# Recognizing a helix-and-strand surface: a nanobody against a RelE/ParE family toxin

A protein surface that mixes charged and nonpolar groups poses a double problem. A binder must cover the nonpolar patches closely, yet every polar group that it takes out of water needs a new partner. The site considered here, on a type II toxin-antitoxin system RelE/ParE family toxin from Nocardiopsis rhodophaea, is of this kind: arginine-bearing helices lie beside strands that carry aliphatic, aromatic and polar side chains.

Target sequence: MSDDNPIVYHVAYDSLARKELSRLDKSSARRVHAAVLALAKDPRPRGCRQLKGYPGMWRSRVGGYRVVYRIDDGRLTVLALRVAHRREVFRKY

Starting binder, a 120-residue nanobody (VHH): QVQLVESGGGLVQAGGSLRLSCAASGSLVFLYDVGWYRQAPGKQREVVATSTLDGRTNYADSVKGRFTISRDNDKNTVDLQMNNLKPEDTADYYCRASDSSPEVRSRDYWGQGTQVTVSS

This is the structural model for those sequences.
């Protein structure tokens, strides 16, 4: 019963995250996309970590990839900001 | 930047069907909110059907039950199946993609349009 009325966040992509996803093979891009959509119902899934010094900013792992996203609990939004292979360094995050 | 090219328009008899297709390039269509719009001569452009990136759809009342918006992520297309066409469906049809996030400035991308003419 309670899961029939979950809090559901609106999910969107920053232009840089879209660009990064478009560079992946379609299968990997779909897997990352599915994980990002799942944040709508569970914005802090198991294994996610908050970015130190950046309130509301989180990262999560999807296979060999890392996704950086912002949660706004007041507006119920999740914005995917970056997608990169786990070994790559994000200059901002 | 996503580029959109519509196809599938043409002349069809009332009661007939057409399938419009919107081919996206330069980006992946499943990363956008998408929609089909139409504009008849002398009228303002109106929404026909929309699909959010999370899969929710909405239709104009005038087309509910007759038109279906769908995505093909393998082909990177957005389609509009139009059944039981009526003369009032005659218009130029446009594909739109947008990144409507409350936190990020939205950008709209439009195709050039495809003409649908429904004759009696």
């Amino acid at each position: 019963m309670s899961d029939d009325n979950p809090i559901v966040y609106h999910v969107a992509y920053d232009s840089l995250a879209r660009k990064e996803l478009s560079r992946l093979d379609k299968s990997s891009a779909r897997r990352v996309h599915a994980a990002v959509l799942a944040l709508a119902k569970d914005p802090r899934p198991r294994g996610c970590r908050q970015l130190k010094g950046y309130p509301g900013m989180w990262r999560s792992r999807v296979g060999g990839y890392r996704v950086v996203y912002r949660i706004d609990d007041g507006r119920l939004t999740v914005l995917a900001l970056r997608v990169a292979h786990r070994r790559e360094v994000f200059r901002k995050y | 930047q996503v580029q959109l090219v519509e196809s599938g328009g043409g002349l069809v008899q009332a009661g007939g069907s057409l399938r419009l297709s919107c081919a996206a390039s330069g980006s992946l269509v499943f990363l956008y909110d998408v929609g089909w719009y139409r504009q008849a001569p002398g009228k303002q452009r109106e929404v026909v059907a929309t699909s959010t990136l999370d899969g929710r759809t909405n239709y104009a009342d005038s087309v509910k039950g007759r038109f279906t918006i769908s995505r093909d992520n393998d082909k990177n297309t957005v389609d509009l199946q139009m059944n039981n066409l009526k003369p009032e469906d005659t218009a130029d049809y446009y594909c739109r993609a947008s990144d409507s996030s409350p936190e990020v400035r939205s950008r709209d991308y439009w195709g050039q349009g495809t003409q649908v003419t429904v004759s009696s």

Residues are numbered sequentially along each chain, not by an antibody scheme. Every structure here is computed, and every statement about binding is drawn from those models rather than from measurement. Each mutant is compared with the parent sequence, the best design up to that point, and its substitutions are carried forward only if it improves on that parent.

## CDR3 at the strands and CDR1 at the helices

S101N changes a CDR3 serine that only grazes target A12 and L79. The substitution is predicted to boost binding and enters the parent sequence. The asparagine hydrogen-bonds to target D14 and rests against target L79. Elsewhere, binder E103 adds packing against target R70, while a backbone hydrogen bond between binder L31 and target R18 disappears. The longer amide probably reaches a polar partner that serine leaves unused.

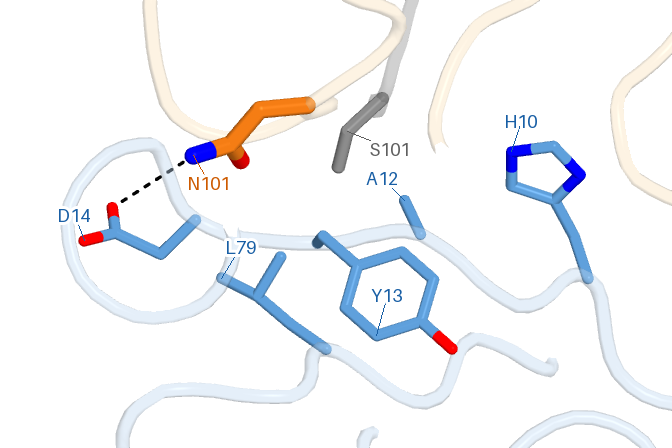
S101N, with the old side chain in gray, the new one in orange, and target H10, A12, Y13, D14 and L79 in blue. In every panel, a dashed line is a polar contact in that particular model; the text counts only contacts that most of the models share.

L28N/L31V replaces two CDR1 leucines. Binder L28 lies against target S22 and shares a backbone hydrogen bond with it, while binder L31 touches target Y13, R18 and L21. This mutant is expected to be a stronger binder, and both substitutions are kept. The new valine holds target Y13 and R18 but gives up L21, and the asparagine merely brushes target L21 and S22. Binder S27 loses its hydrogen bond to target S22, and binder F30 and D99 lose packing against target R30 and R18, respectively. These losses do not explain the gain, although a smaller residue at 31 may let the loop settle more comfortably.

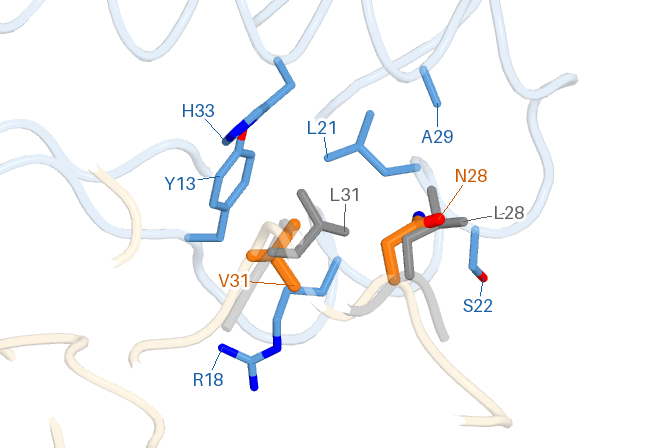
L28N/L31V beside target Y13, R18, L21 and S22.

V31I adds a carbon to the binder valine that sits against target Y13 and R18. The predicted effect is strongly negative, so valine stays. Isoleucine touches the same residues, and binder D99 regains packing against target R18. The contacts reveal no defect, but the position may have little room for extra volume.

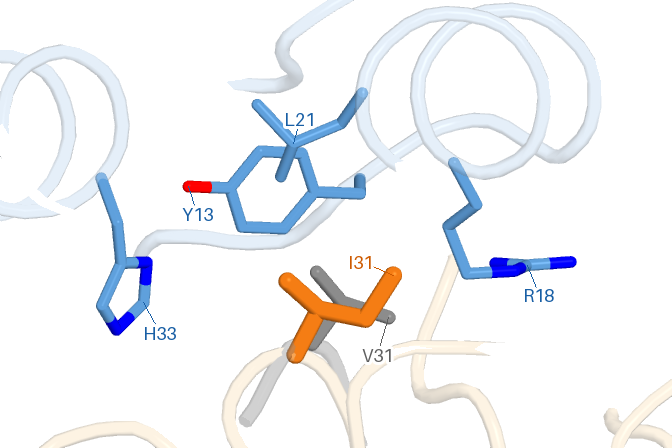
V31I among target Y13, R18, L21 and H33.

## CDR2 and CDR3 along the target's first strand

In CDR2, L53I exchanges a leucine that contacts target V11 for its isomer. The mutant is predicted to bind more tightly and becomes the parent sequence. Isoleucine spans target V11 and Y13. Its neighbors also engage: binder D54 meets target V11, and binder R56 lies against target H10 and hydrogen-bonds to it. Since size is unchanged, branching closer to the backbone seems to suit the shape of this strand.

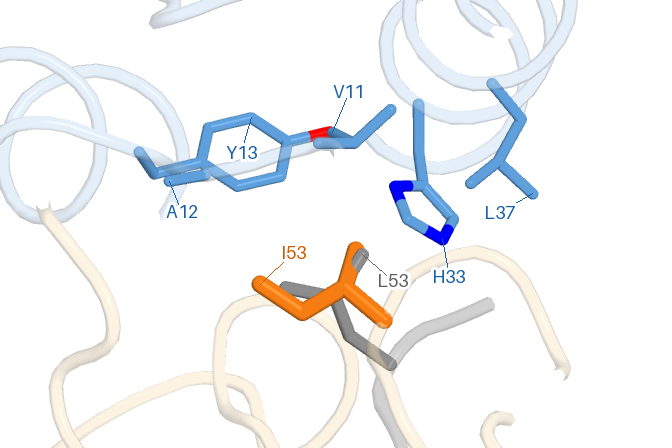
L53I with target V11, A12, Y13, H33 and L37.

N101K puts a positive charge in place of the binder amide that hydrogen-bonds to target D14 and touches target L79. It is predicted to diminish binding greatly and is discarded. Lysine does form a salt bridge with target D14, but neither it nor binder E103 now rests on target L79, and binder D54 leaves target V11. Charge pairing apparently cannot make up for the poorer fit of a long, flexible chain.

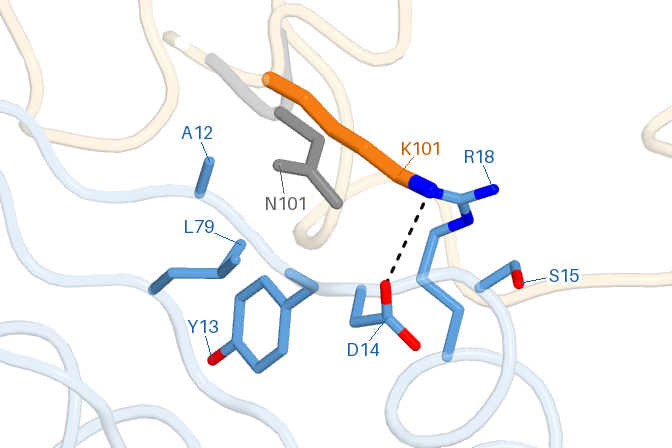
N101K near target Y13, D14, S15, R18 and L79.

D54Q/S98R alters a CDR2 aspartate that touches target V11 and a CDR3 serine with no persistent target contact. The pair is predicted to be helpful, and both substitutions are carried forward. Glutamine hydrogen-bonds to the backbone of target Y9 and V11 and lies along target H10 and V11, while binder R56 lets go of that histidine. Target R18 gains a hydrogen bond with binder Y32 and packing with binder D99. Binder R98 finds no lasting partner. The glutamine offers the more visible explanation, but an indirect contribution from the arginine cannot be excluded.

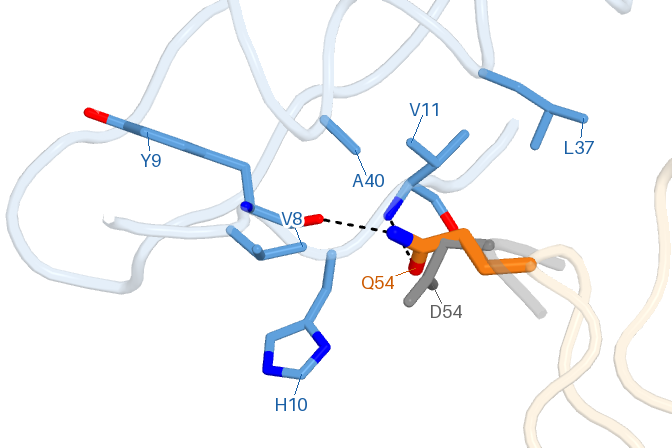
D54Q alongside target V8, Y9, H10 and V11.

## Around target Y13 and R18

Y32I replaces the CDR1 tyrosine that both leans on target R18 and hydrogen-bonds to it. The mutant is expected to be a much weaker binder, and tyrosine is retained. Isoleucine still touches the arginine but cannot form the hydrogen bond. Binder F30 and V31 make new contacts with target H33, and the valine also reaches target L21, whereas binder D99 and P102 lose packing against target R18 and T77, respectively. A flat ring with a hydroxyl probably complements arginine better than a purely aliphatic group does.

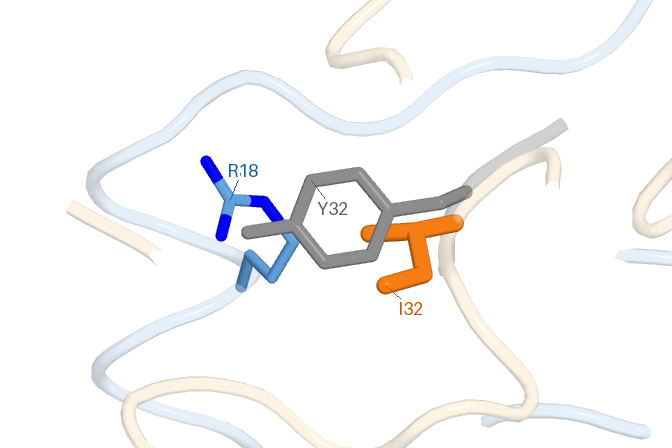
Y32I next to target R18.

V31L returns the starting leucine to the position where the binder's valine contacts target Y13 and R18. The substitution is predicted to be very harmful and is not kept. Leucine again reaches target L21 as well, but binder F30 loses its hold on target A29. The extra bulk may displace the loop. Because binder N28 is unchanged, this mutant shows that valine is favored over leucine in its own right, at least in this background.

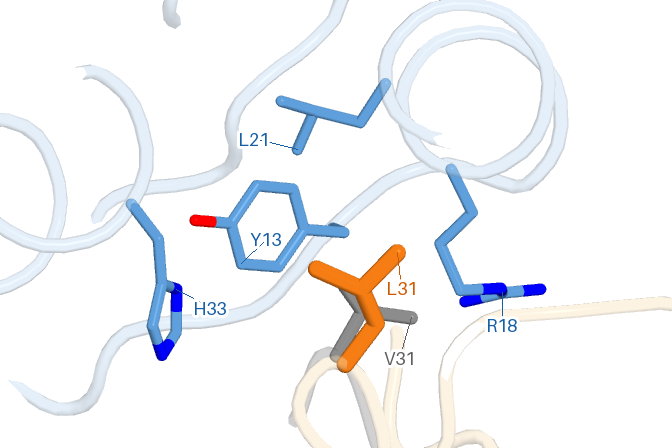
V31L with target Y13, R18, L21 and H33.

I53W/Q54I changes adjacent CDR2 residues: the isoleucine lying across target V11 and Y13, and the glutamine that bonds to the backbone of target Y9 and V11. The mutant is predicted to bind far more weakly, and the parent sequence stands. No reliable binding pose emerges, so new contacts cannot be described. Tryptophan may be too large for the space beside the strand, but the two effects cannot be separated.

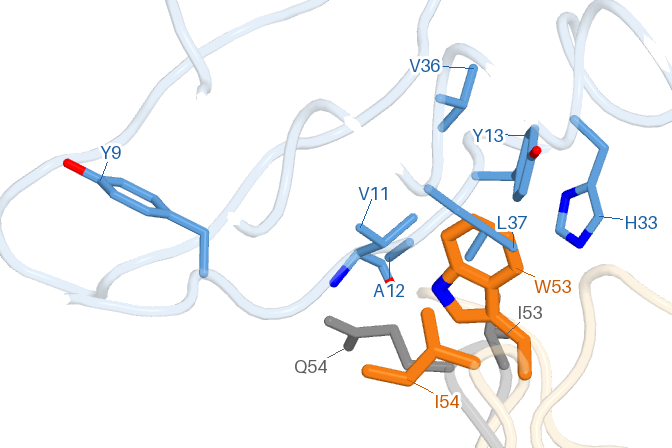
I53W/Q54I laid onto the earlier design's pose, with target Y9, V11, Y13, H33 and L37.

D99L removes the CDR3 carboxylate that sits against target R18 and forms a salt bridge with it. The predicted effect is sharply negative, and aspartate remains. The complex can no longer be modelled with confidence. A plausible reading is that the arginine needs its countercharge, which leucine cannot supply.

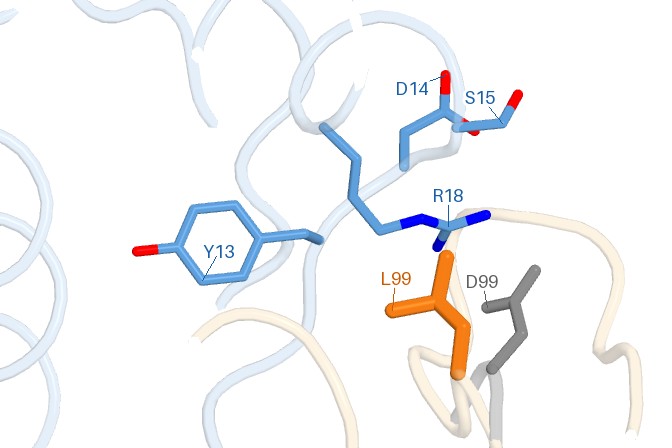
D99L superimposed on the earlier design's pose, near target Y13, D14, S15 and R18.

## CDR3 between target D14, R70 and L79

N101I substitutes a branched hydrocarbon for the binder asparagine that links target D14 and L79. It is predicted to diminish binding severely and is dropped. Isoleucine keeps the contact with target L79 but has no hydrogen bond to offer D14. Binder E103 loses its salt bridge to target R70 and its packing against both R70 and L79, and binder R105 comes close to the like charge of target R18. The disturbance appears to spread along the loop.

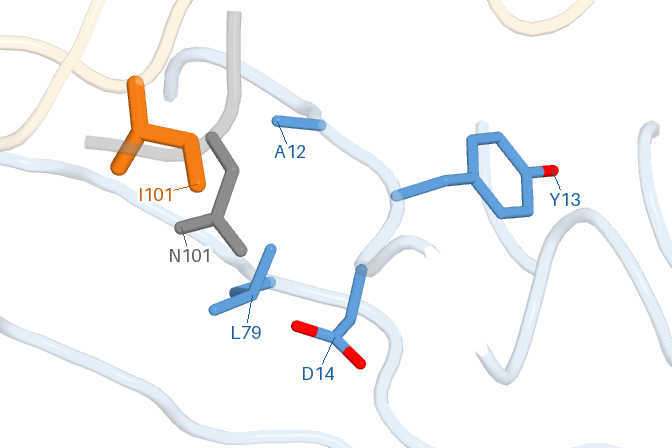
N101I beside target A12, Y13, D14 and L79.

With N101T, a hydroxyl-bearing side chain takes over from the same asparagine at target D14 and L79. This mutant is expected to be a far weaker binder, leaving the parent sequence unchanged. Threonine touches target L79, but its hydrogen bond goes to the backbone of target Y13 instead of to D14, and binder E103 slips off target L79. Polarity alone seems insufficient without the reach and direction of the amide.

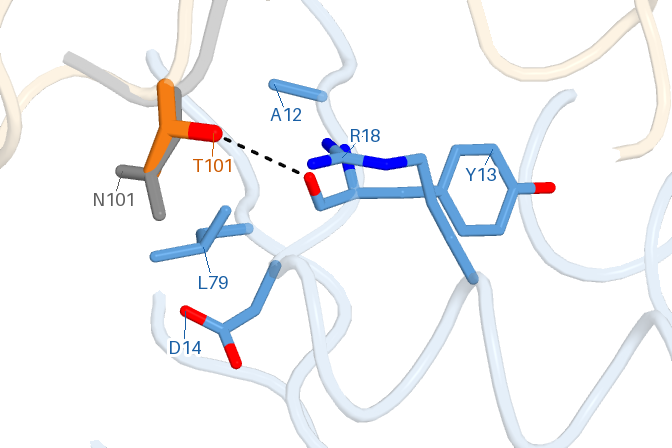
N101T with target A12, Y13, D14, R18 and L79.

N101A/E103P shortens the binder asparagine that bonds to target D14 and also replaces the glutamate that pairs with target R70 and rests on L79. The combination is predicted to be highly harmful, and neither change is adopted. Alanine only skims target A12, Y13, D14 and L79, and proline makes no sustained contact. Loss of the hydrogen bond and salt bridge is a likely cause, and proline may also reshape the loop, though the share of each substitution is unknown.

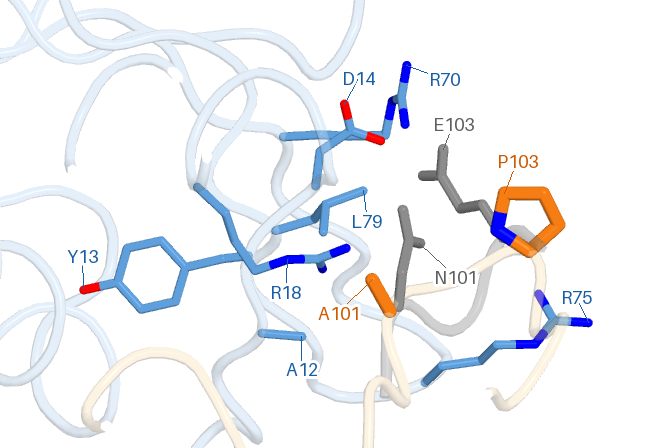
N101A/E103P near target A12, Y13, D14, R70 and L79.

## Across the helical face and the strands

V31Y places an aromatic ring where the CDR1 valine meets target Y13 and R18. The mutant is predicted to bind much more weakly and is set aside. Its placement on the target is too uncertain to yield contacts. Crowding is a reasonable inference, consistent with the results for isoleucine and leucine.

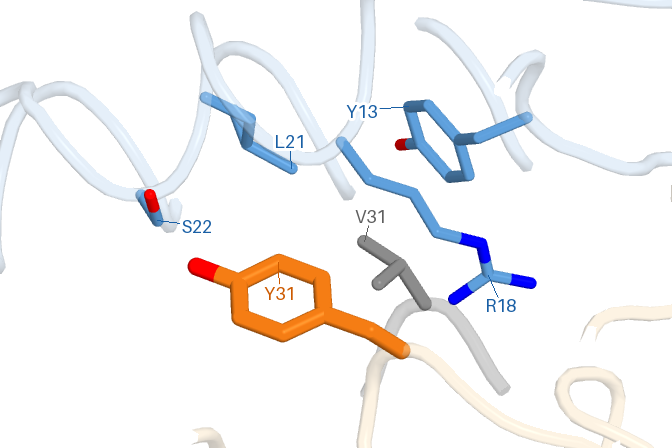
V31Y among target Y13, R18, L21 and S22.

N101D converts the binder amide at target D14 and L79 into a carboxylate of nearly the same shape. The predicted effect is negative, though less so than for the other replacements of this asparagine, which stays. Aspartate preserves the contact with target L79 but loses the hydrogen bond, and binder I53 parts from target V11 and Y13. The similar shape may soften the penalty, but the side chain lacks a donor and probably repels target D14.

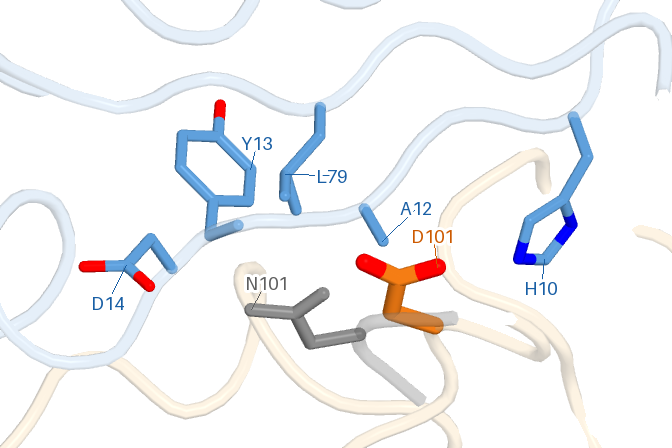
N101D with target H10, A12, Y13, D14 and L79.

Y32E/Q54I exchanges the binder tyrosine bonded to target R18 and the glutamine bonded to the backbone of target Y9 and V11. Together the substitutions are predicted to diminish binding greatly, and both are discarded. The models give no trustworthy pose. Glutamate could in principle pair with the arginine, but it lacks the ring's broad surface. The isoleucine may equally be responsible, since it never appears alone at position 54.

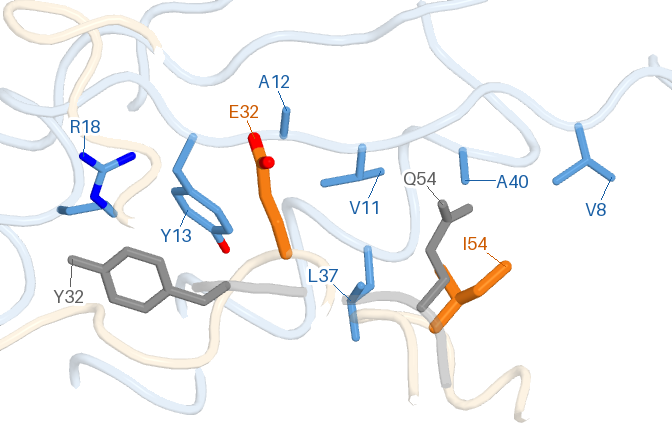
Y32E/Q54I placed on the earlier design's pose, with target V11, Y13, R18, L37 and A40.

Q54L makes a nonpolar residue of the CDR2 glutamine, which touches target H10 and V11 besides bonding to the target backbone. The substitution is predicted to be harmless, with binding about unchanged, and the parent sequence keeps glutamine. Leucine settles against target V11 and A40, while binder D99 loses packing against target R18. Nonpolar contact seems to compensate for the missing hydrogen bonds, so these do not appear essential.

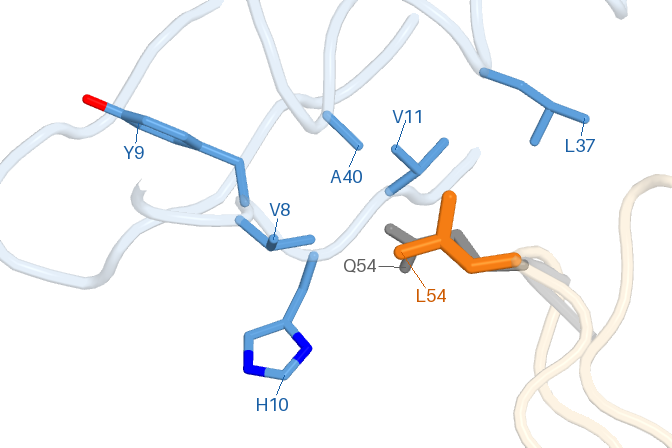
Q54L alongside target Y9, H10, V11, L37 and A40.

V31I recurs, now in a parent sequence carrying I53, Q54 and R98, whose valine still contacts target Y13 and R18. The mutant is again expected to be a much weaker binder and is not retained. Isoleucine keeps the same partners and binder F30 gains target L21, but binder Y32 loses its hydrogen bond to target R18 and binder Q54 draws away from target H10. The same result in two backgrounds supports a local limit on size.

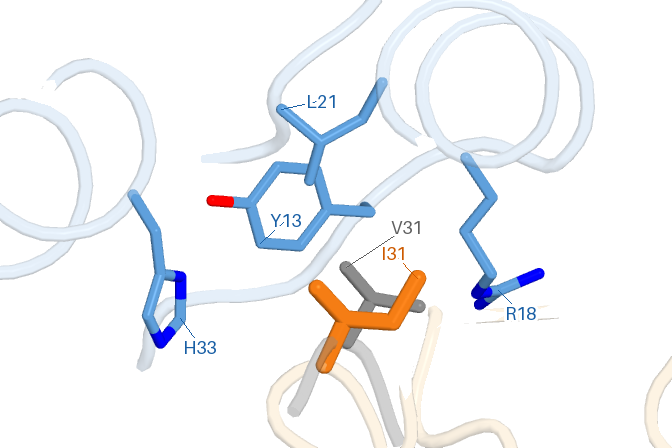
V31I beside target Y13, R18, L21 and H33.

F30V/P102A trims the CDR1 phenylalanine that covers target A29 and H33 and replaces the CDR3 proline resting on target T77. The predicted effect is strongly negative, and the parent sequence is kept. No dependable arrangement of the complex is found. Less coverage of the helix, a more flexible CDR3, or both could be responsible.

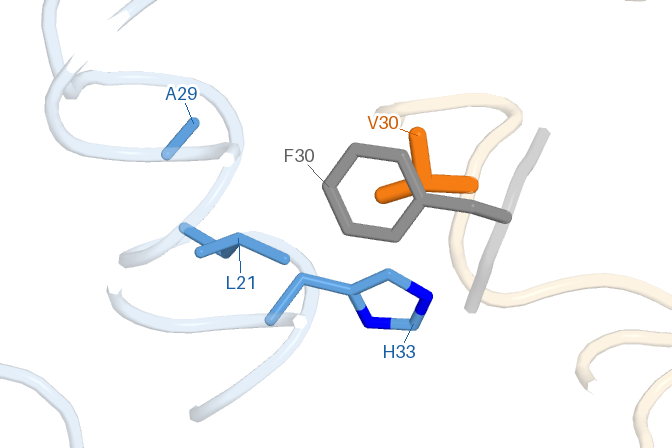
F30V with target L21, A29 and H33.

## The interface as a whole

The best design carries L28N/L31V/L53I/D54Q/S98R/S101N and is predicted to bind far more tightly than the starting nanobody.

Final sequence: QVQLVESGGGLVQAGGSLRLSCAASGSNVFVYDVGWYRQAPGKQREVVATSTIQGRTNYADSVKGRFTISRDNDKNTVDLQMNNLKPEDTADYYCRARDSNPEVRSRDYWGQGTQVTVSS

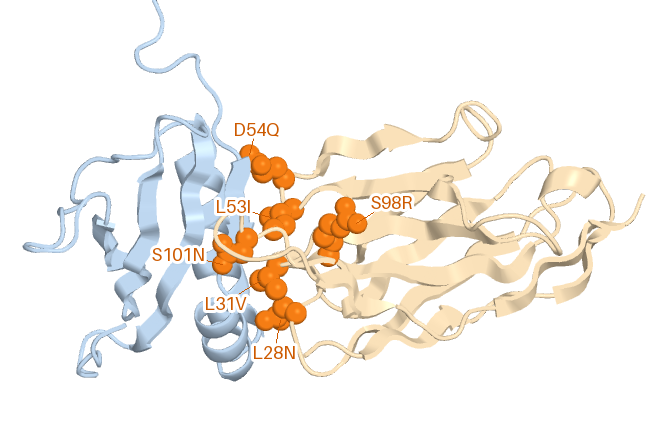
The whole final complex, with the target in pale blue, the binder in pale orange, and side chains that differ from the start as orange spheres.

The predictions favor a binder that surrounds target R18 with a compact valine at 31, a hydrogen-bonding aromatic ring at 32 and a carboxylate at 99. Along the target's first strand they favor isoleucine at binder position 53, while position 54 accepts either glutamine or leucine. At 101 they prefer asparagine, whose neutral amide bonds to target D14 while staying against L79. The rest of the modelled interface comes from binder F30 on target A29 and H33, binder P102 on target T77, and salt bridges from binder E103 and framework D74 to target R70 and R30, respectively. None of these is tested alone, nor are binder N28 and R98.

The predictions argue against enlarging position 31, putting aliphatic residues at 32 or 99, or replacing the amide at 101 with a charged, nonpolar or short hydroxyl-bearing side chain. With less certainty, they also disfavor a bulky ring at 53. On this surface they tend to reward closely matched size and well-placed polar groups over additional contact.